The binder covers a largely nonpolar surface on a ketosteroid isomerase-like protein from the Terrabacteria group. On one side lies an alanine-rich helix, on the other are strands bearing aromatic and aliphatic side chains, and loops form the rim.

Target sequence: MAATGPNLIEEFAKYFNSGDLDGLVSLYEGGAAFIPEPGTVLTDAAGLRAALQAFLDTKGTASIVSTTETVNGDLALTHSHWRIDIPGGGVLEHTSAEVTRRQADGTWRYVIDNPFGGAVLG

Starting design, a 72-residue minibinder: SEREREIKKEVREVLRRRLEYSGESVEEFAKDPFRAFFLVAGSLARTLIKHGITPKEVLAYFFEVLKEEAAQ

All structures and binding outcomes described here come from computation, and none has been measured.

The binder's helix 3 supplies most of the starting interface, meeting the target's helix from A46 to T58 and its strands around W82 and L92. Binder helix 1 reaches the target loop at E37 and P38, while helix 4 meets target Q53. Each round makes replacements in the working design, the best binder so far, and is judged against it.

## Round 1: F34->I and A41->L

Both positions lie in helix 3, where F34 rests against target I86 and A41 against target A54 and F55. The variant is predicted to bind much more weakly and is dropped. It has no reliable modelled pose. Leucine may be too large for the space alanine occupies, although the loss of the ring at 34 could also matter.

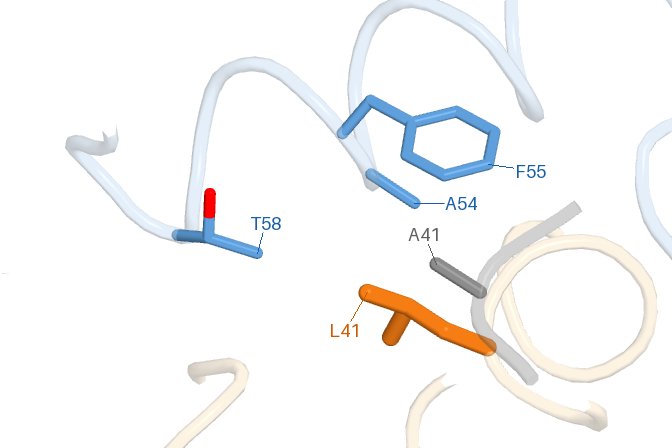
A41->L beside target A54, F55 and T58, with the old side chain in gray, the new one in orange and target residues in blue. Dashes in these pictures mark polar contacts in a single prediction; the discussion ignores those that don't recur across predictions.

## Round 2: A45->N

One turn further along helix 3, A45 meets target A50 and A51. With asparagine here, predicted binding is far weaker, so alanine stays. The binder cannot be placed with confidence. Facing alanines let helices approach closely, and a larger, polar amide probably fits poorly between them.

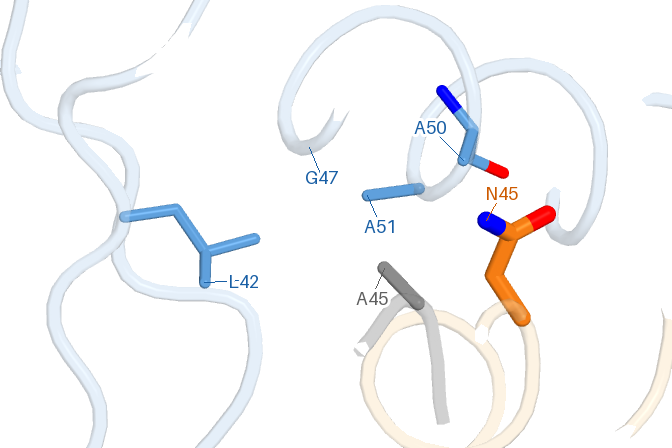
A45->N with target L42, G47, A50 and A51.

## Round 3: D32->N and P55->A

The binder's loop residue D32 hydrogen-bonds to the backbone of target G90, and P55 in helix 4 lies against target Q53. This variant is predicted to bind more tightly and becomes the working design.

N32 only grazes target G89 and G90, while A55 contacts target A54 and D57. Alanine restores a backbone NH and may let helix 4 settle more comfortably, but removing the charge at 32 could equally contribute.

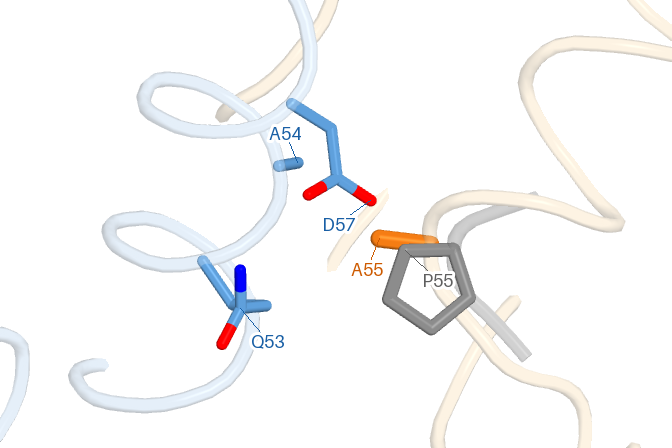
P55->A with target Q53, A54 and D57.

## Round 4: L48->M

In the working design, L48 of helix 3 makes only glancing contact with target A50 and A54. The methionine variant is predicted to bind much more tightly, and the replacement is carried forward.

M48 settles against target A50. Elsewhere, binder Y21 gains a hydrogen bond to target E37, and binder F38 loses contact with target I86. Being unbranched and flexible, methionine plausibly adapts to this shallow alanine surface better than leucine does.

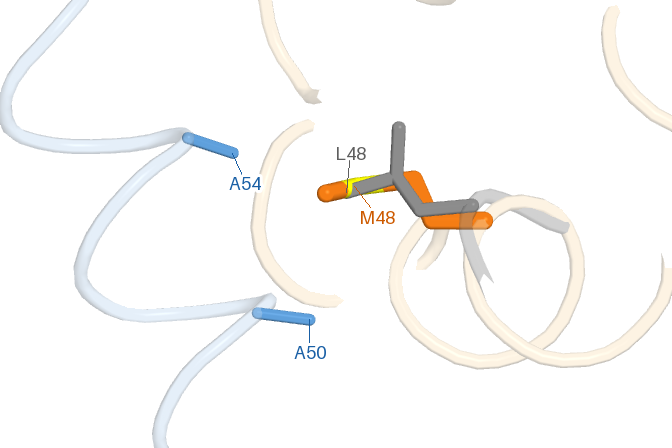
L48->M with target A50 and A54.

## Round 5: R18->M and A41->M

R18 in helix 1 donates a hydrogen bond to the backbone of target P36, and A41 faces target A54 and F55. Modelled binding is much weaker, and neither replacement is kept. No dependable pose emerges. Methionine cannot make arginine's hydrogen bond, and at 41 it may be too bulky despite its flexibility.

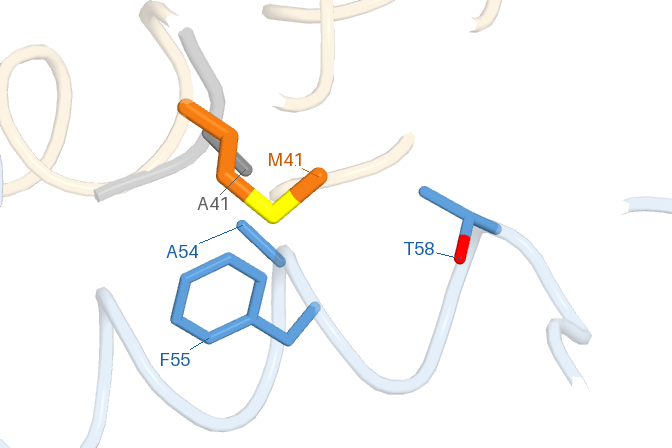
A41->M with target A54, F55 and T58.

## Round 6: F34->N and L59->R

Binder F34 touches target T58 and I86, whereas L59 in helix 4 has no consistent partner on the target. The variant is predicted to bind about as tightly as the working design, which stays as it is.

N34 hydrogen-bonds to the backbone of target P87 and touches target G88, and R59 forms a salt bridge with target D57. Binder N32 gains a hydrogen bond, while R18 and Y21 lose theirs. The gains and losses may roughly cancel.

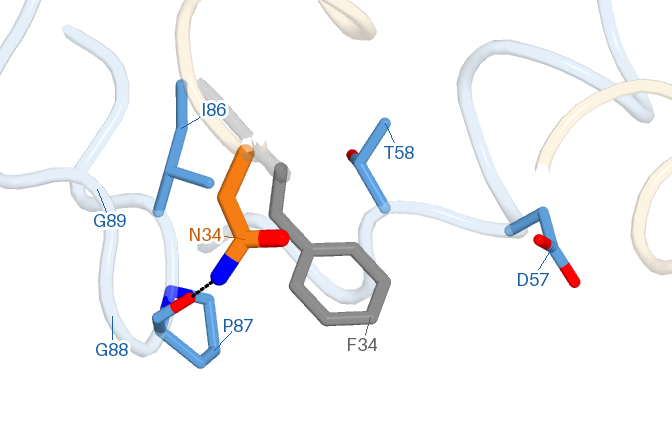
F34->N with target D57, T58 and I86 through G89.

## Round 7: G42->I and A55->H

G42 in helix 3 lightly brushes the target's F34, P36, L42, A51 and F55, and binder A55 sits against target Q53 and A54. The resulting design is predicted to bind far more weakly and is set aside.

I42 contacts target F34, P36, A51, F55 and P115, and H55 hydrogen-bonds to target D57. However, binder Y21 loses target E37, and binder F37 loses target T58. Added bulk at either position may shift the binder, creating local contacts at the expense of others.

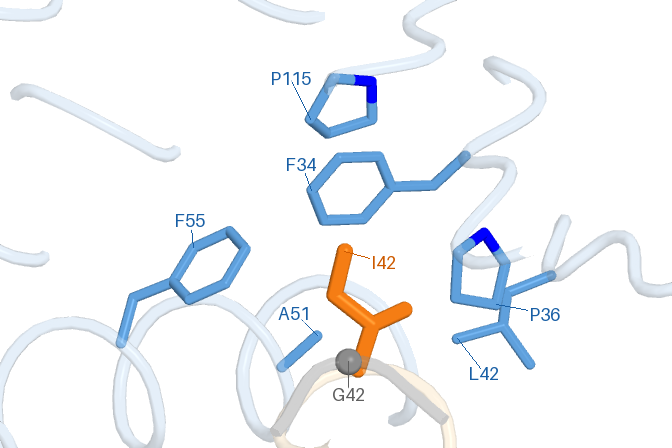
G42->I with the target's F34, P36, L42, A51, F55 and P115.

## Round 8: G42->V and A55->Y

The same glycine, near target P36 and F55, now becomes valine, and the alanine beside target Q53 and A54 becomes tyrosine. Predicted binding is again much weaker, so G42 and A55 remain. The pose is too uncertain to interpret. Position 42 may lack room for a branched side chain, though both variants also put a ring at 55.

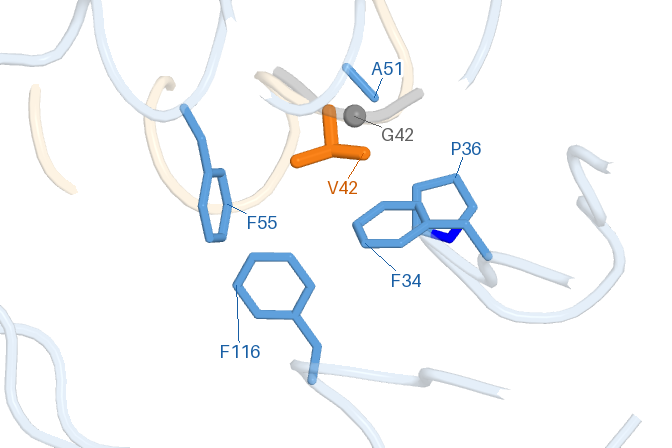
G42->V with the target's F34, P36, A51, F55 and F116.

## Round 9: A41->M and K56->R

A41 nestles against target A54 and F55, while K56 in helix 4 lies near another positive charge, target K59. The variant is expected to bind much more weakly and is discarded. No trustworthy complex results. Arginine preserves the charge at 56, which makes crowding at 41 the likelier cause.

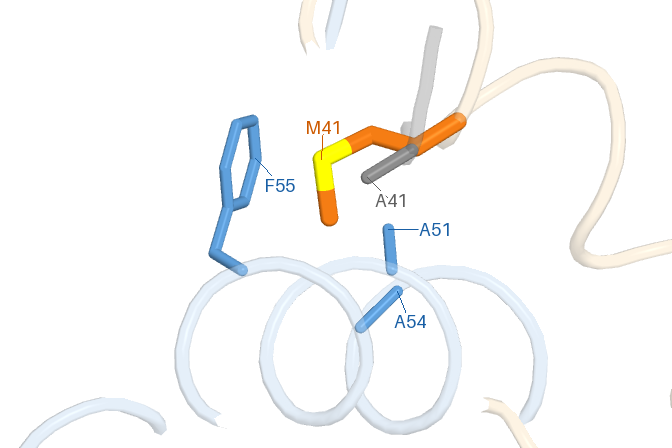
A41->M with target A51, A54 and F55.

## Round 10: R35->E and L39->I

In helix 3, R35 touches target G90 and L92 and hydrogen-bonds to the backbone of target V91, while L39 contacts target L92 and F116. With both replaced, the binder is predicted to bind far more weakly, and the working design stands.

E35 retains the backbone bond but loses target L92, and I39 loses target F116. Binder R18 and Y21 also lose their hydrogen bonds. Glutamate is shorter than arginine and opposite in charge, and isoleucine branches closer to the backbone than leucine, so either could spoil the fit.

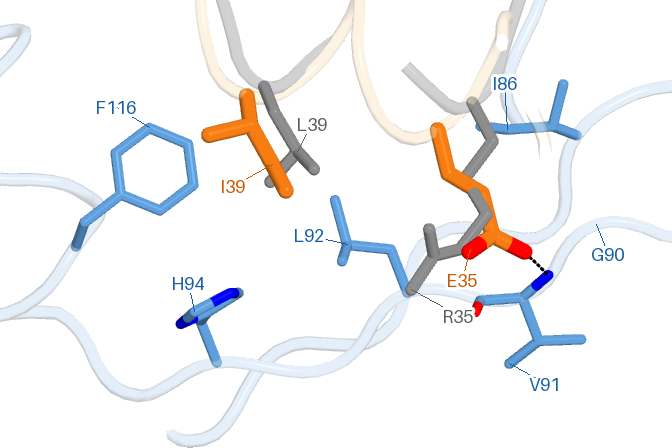
R35->E and L39->I with target I86, G90, V91, L92, H94 and F116.

## Round 11: I49->V and L59->R

I49 in helix 3 contacts target A46 and A50, and L59 still lacks a steady partner. This pair is predicted to make binding tighter, and both replacements enter the working design.

The smaller V49 keeps target A46, and R59 forms a salt bridge with target D57. Binder N32 and F34 engage target G89 and G88 respectively, while binder R18 and R35 lose their bonds to the target backbone. The salt bridge may help, but it also formed in round 6 without a net gain, so it cannot take sole credit.

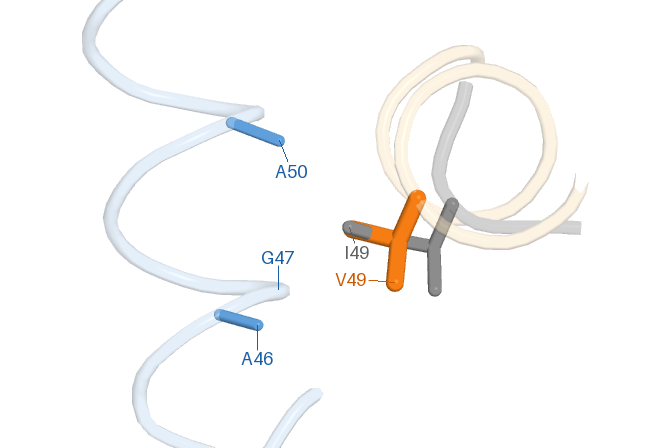
I49->V with target A46, G47 and A50.

## Round 12: A41->L and A45->I

These alanines occupy successive turns of helix 3, with A41 against target A54 and F55 and A45 against target A50 and A51. Computed binding is much weaker, and both alanines are retained. The binder finds no well-defined position, probably because the larger side chains hold the two helices apart.

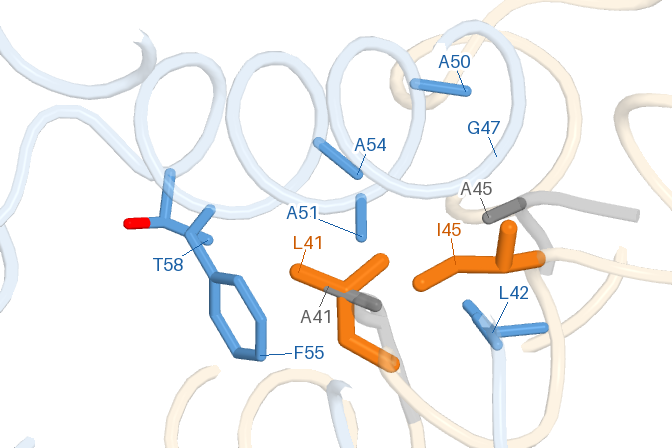
A41->L and A45->I with target L42, G47, A50, A51, A54, F55 and T58.

## Round 13: Y21->F and F38->I

Y21 in helix 1 lies against target E37 and P38. F38 in helix 3 sits among target F55, T58, W82, I84, I86, L92 and F116. The variant is predicted to bind more weakly and is not adopted.

F21 keeps tyrosine's packing partners, but I38 loses the target's aromatic F55, W82 and F116. This suggests that isoleucine underfills the pocket, although an effect of the missing hydroxyl at 21 cannot be excluded.

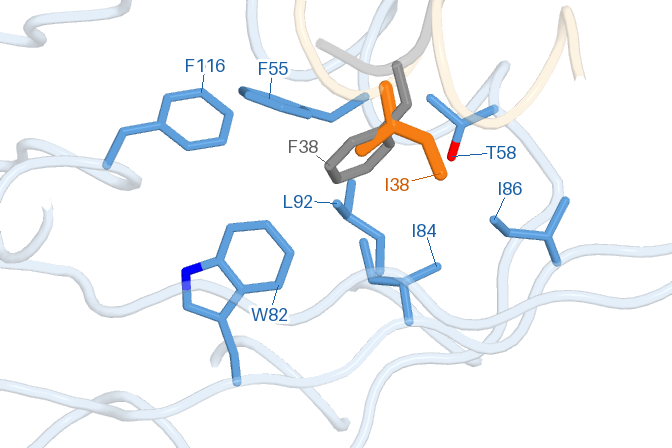
F38->I with target F55, T58, W82, I84, I86, L92 and F116.

## Round 14: N32->H and A41->M

N32 touches target G89 and hydrogen-bonds to its backbone, while A41 adjoins target A54 and F55. The binder is predicted to hold the target much more weakly, so both replacements are dropped. Its placement is uncertain. Histidine may disturb the loop contact, but the outcome matches every other variant with a larger residue at 41.

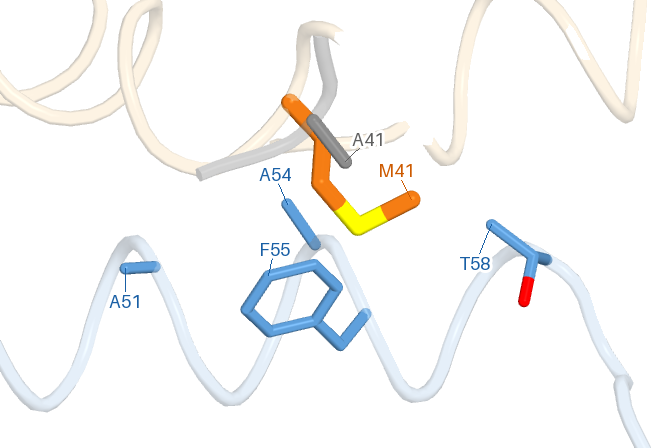
A41->M with target A51, A54, F55 and T58.

## Round 15: A45->V

A45, next to target A50 and A51, gains two methyl groups. The variant is predicted to bind far more weakly, and alanine stays. No convincing pose is found. Because nonpolar valine fares as poorly as polar asparagine, size is the simplest explanation, though both also favor a helix less than alanine does.

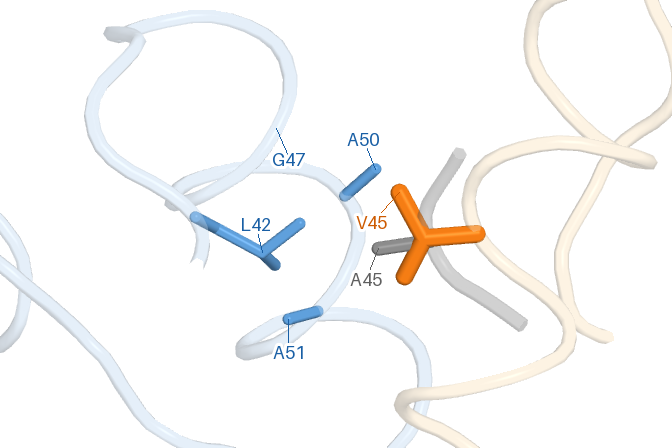
A45->V with target L42, G47, A50 and A51.

## Round 16: F37->M and S43->N

Within helix 3, F37 leans on target T58 and S43 hydrogen-bonds to target E37. Predicted binding becomes much weaker, leaving the working design unchanged.

Both new residues keep those partners, and N43 also presses against target E37. Binder Y21 loses its contact with that glutamate, and binder N32 loses target G89. These modest shifts do not readily explain so large a drop.

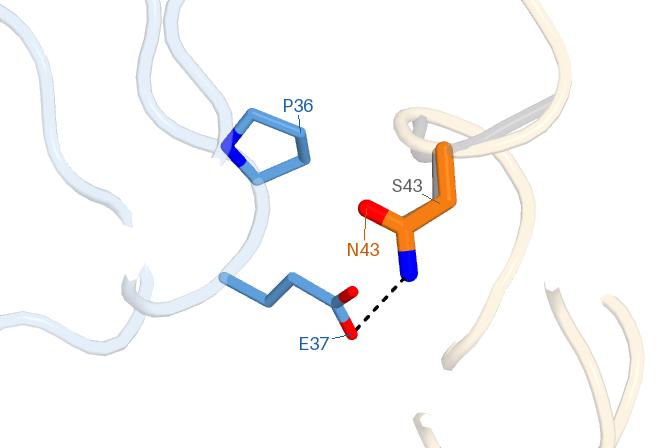
S43->N with target P36 and E37.

## Round 17: F34->Y and V49->F

Near opposite ends of helix 3, F34 touches target G88 and V49 touches target A46. This variant is predicted to bind much more weakly and is not kept. Without a reliable pose, the cause remains open: the added hydroxyl may be awkward to accommodate at 34, or the ring may crowd the target helix at 49.

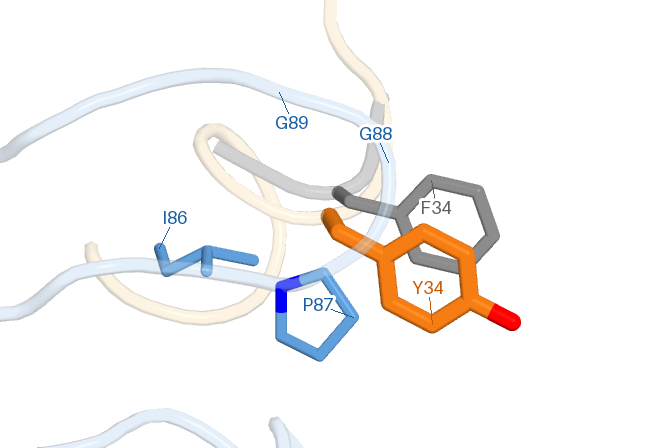
F34->Y with target I86, P87, G88 and G89.

## What the target favors

The best design overall is the working design from round 11, which carries D32->N, L48->M, I49->V, P55->A and L59->R. It is predicted to bind much more tightly than the start, and its interface is modelled with confidence.

Final sequence: SEREREIKKEVREVLRRRLEYSGESVEEFAKNPFRAFFLVAGSLARTMVKHGITAKEVRAYFFEVLKEEAAQ

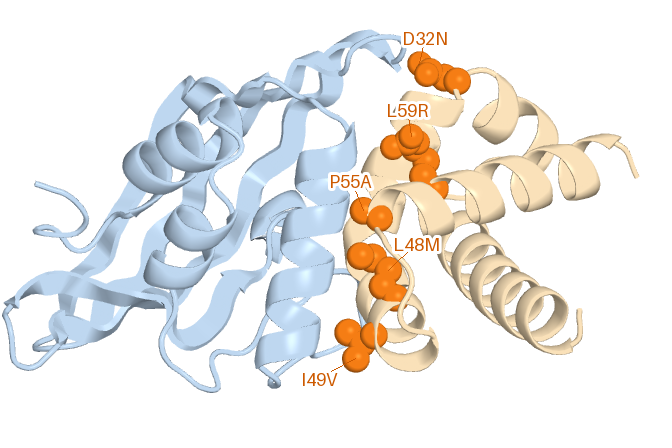
The final complex, with the target in pale blue, the binder in pale orange and side chains that differ from the start as orange spheres.

The predictions favor a binder whose helix 3 presents small residues to the target's helix and large nonpolar ones to its strands. Binder A41, G42 and A45 form the small face. The evidence is direct at 45, whereas 41 and 42 were changed only alongside other positions. An aromatic ring at binder position 38 appears to suit the pocket lined by target F55, W82 and F116, with leucine at 39 spanning target L92 and F116. Flexible methionine at 48, against target A50, gives the only predicted gain traceable to a single replacement.

Around this core, the favored design offers polar partners: R17 and S43 for target E37, N32 for the backbone of target G89, and R59 for target D57. It also keeps aromatic residues at 21, 34 and 37, arginine at 35, and compact side chains at 49 and 55. The predictions argue chiefly against adding bulk at 41, 42 or 45, and more tentatively against shrinking 38 or accepting new local contacts that cost established ones elsewhere.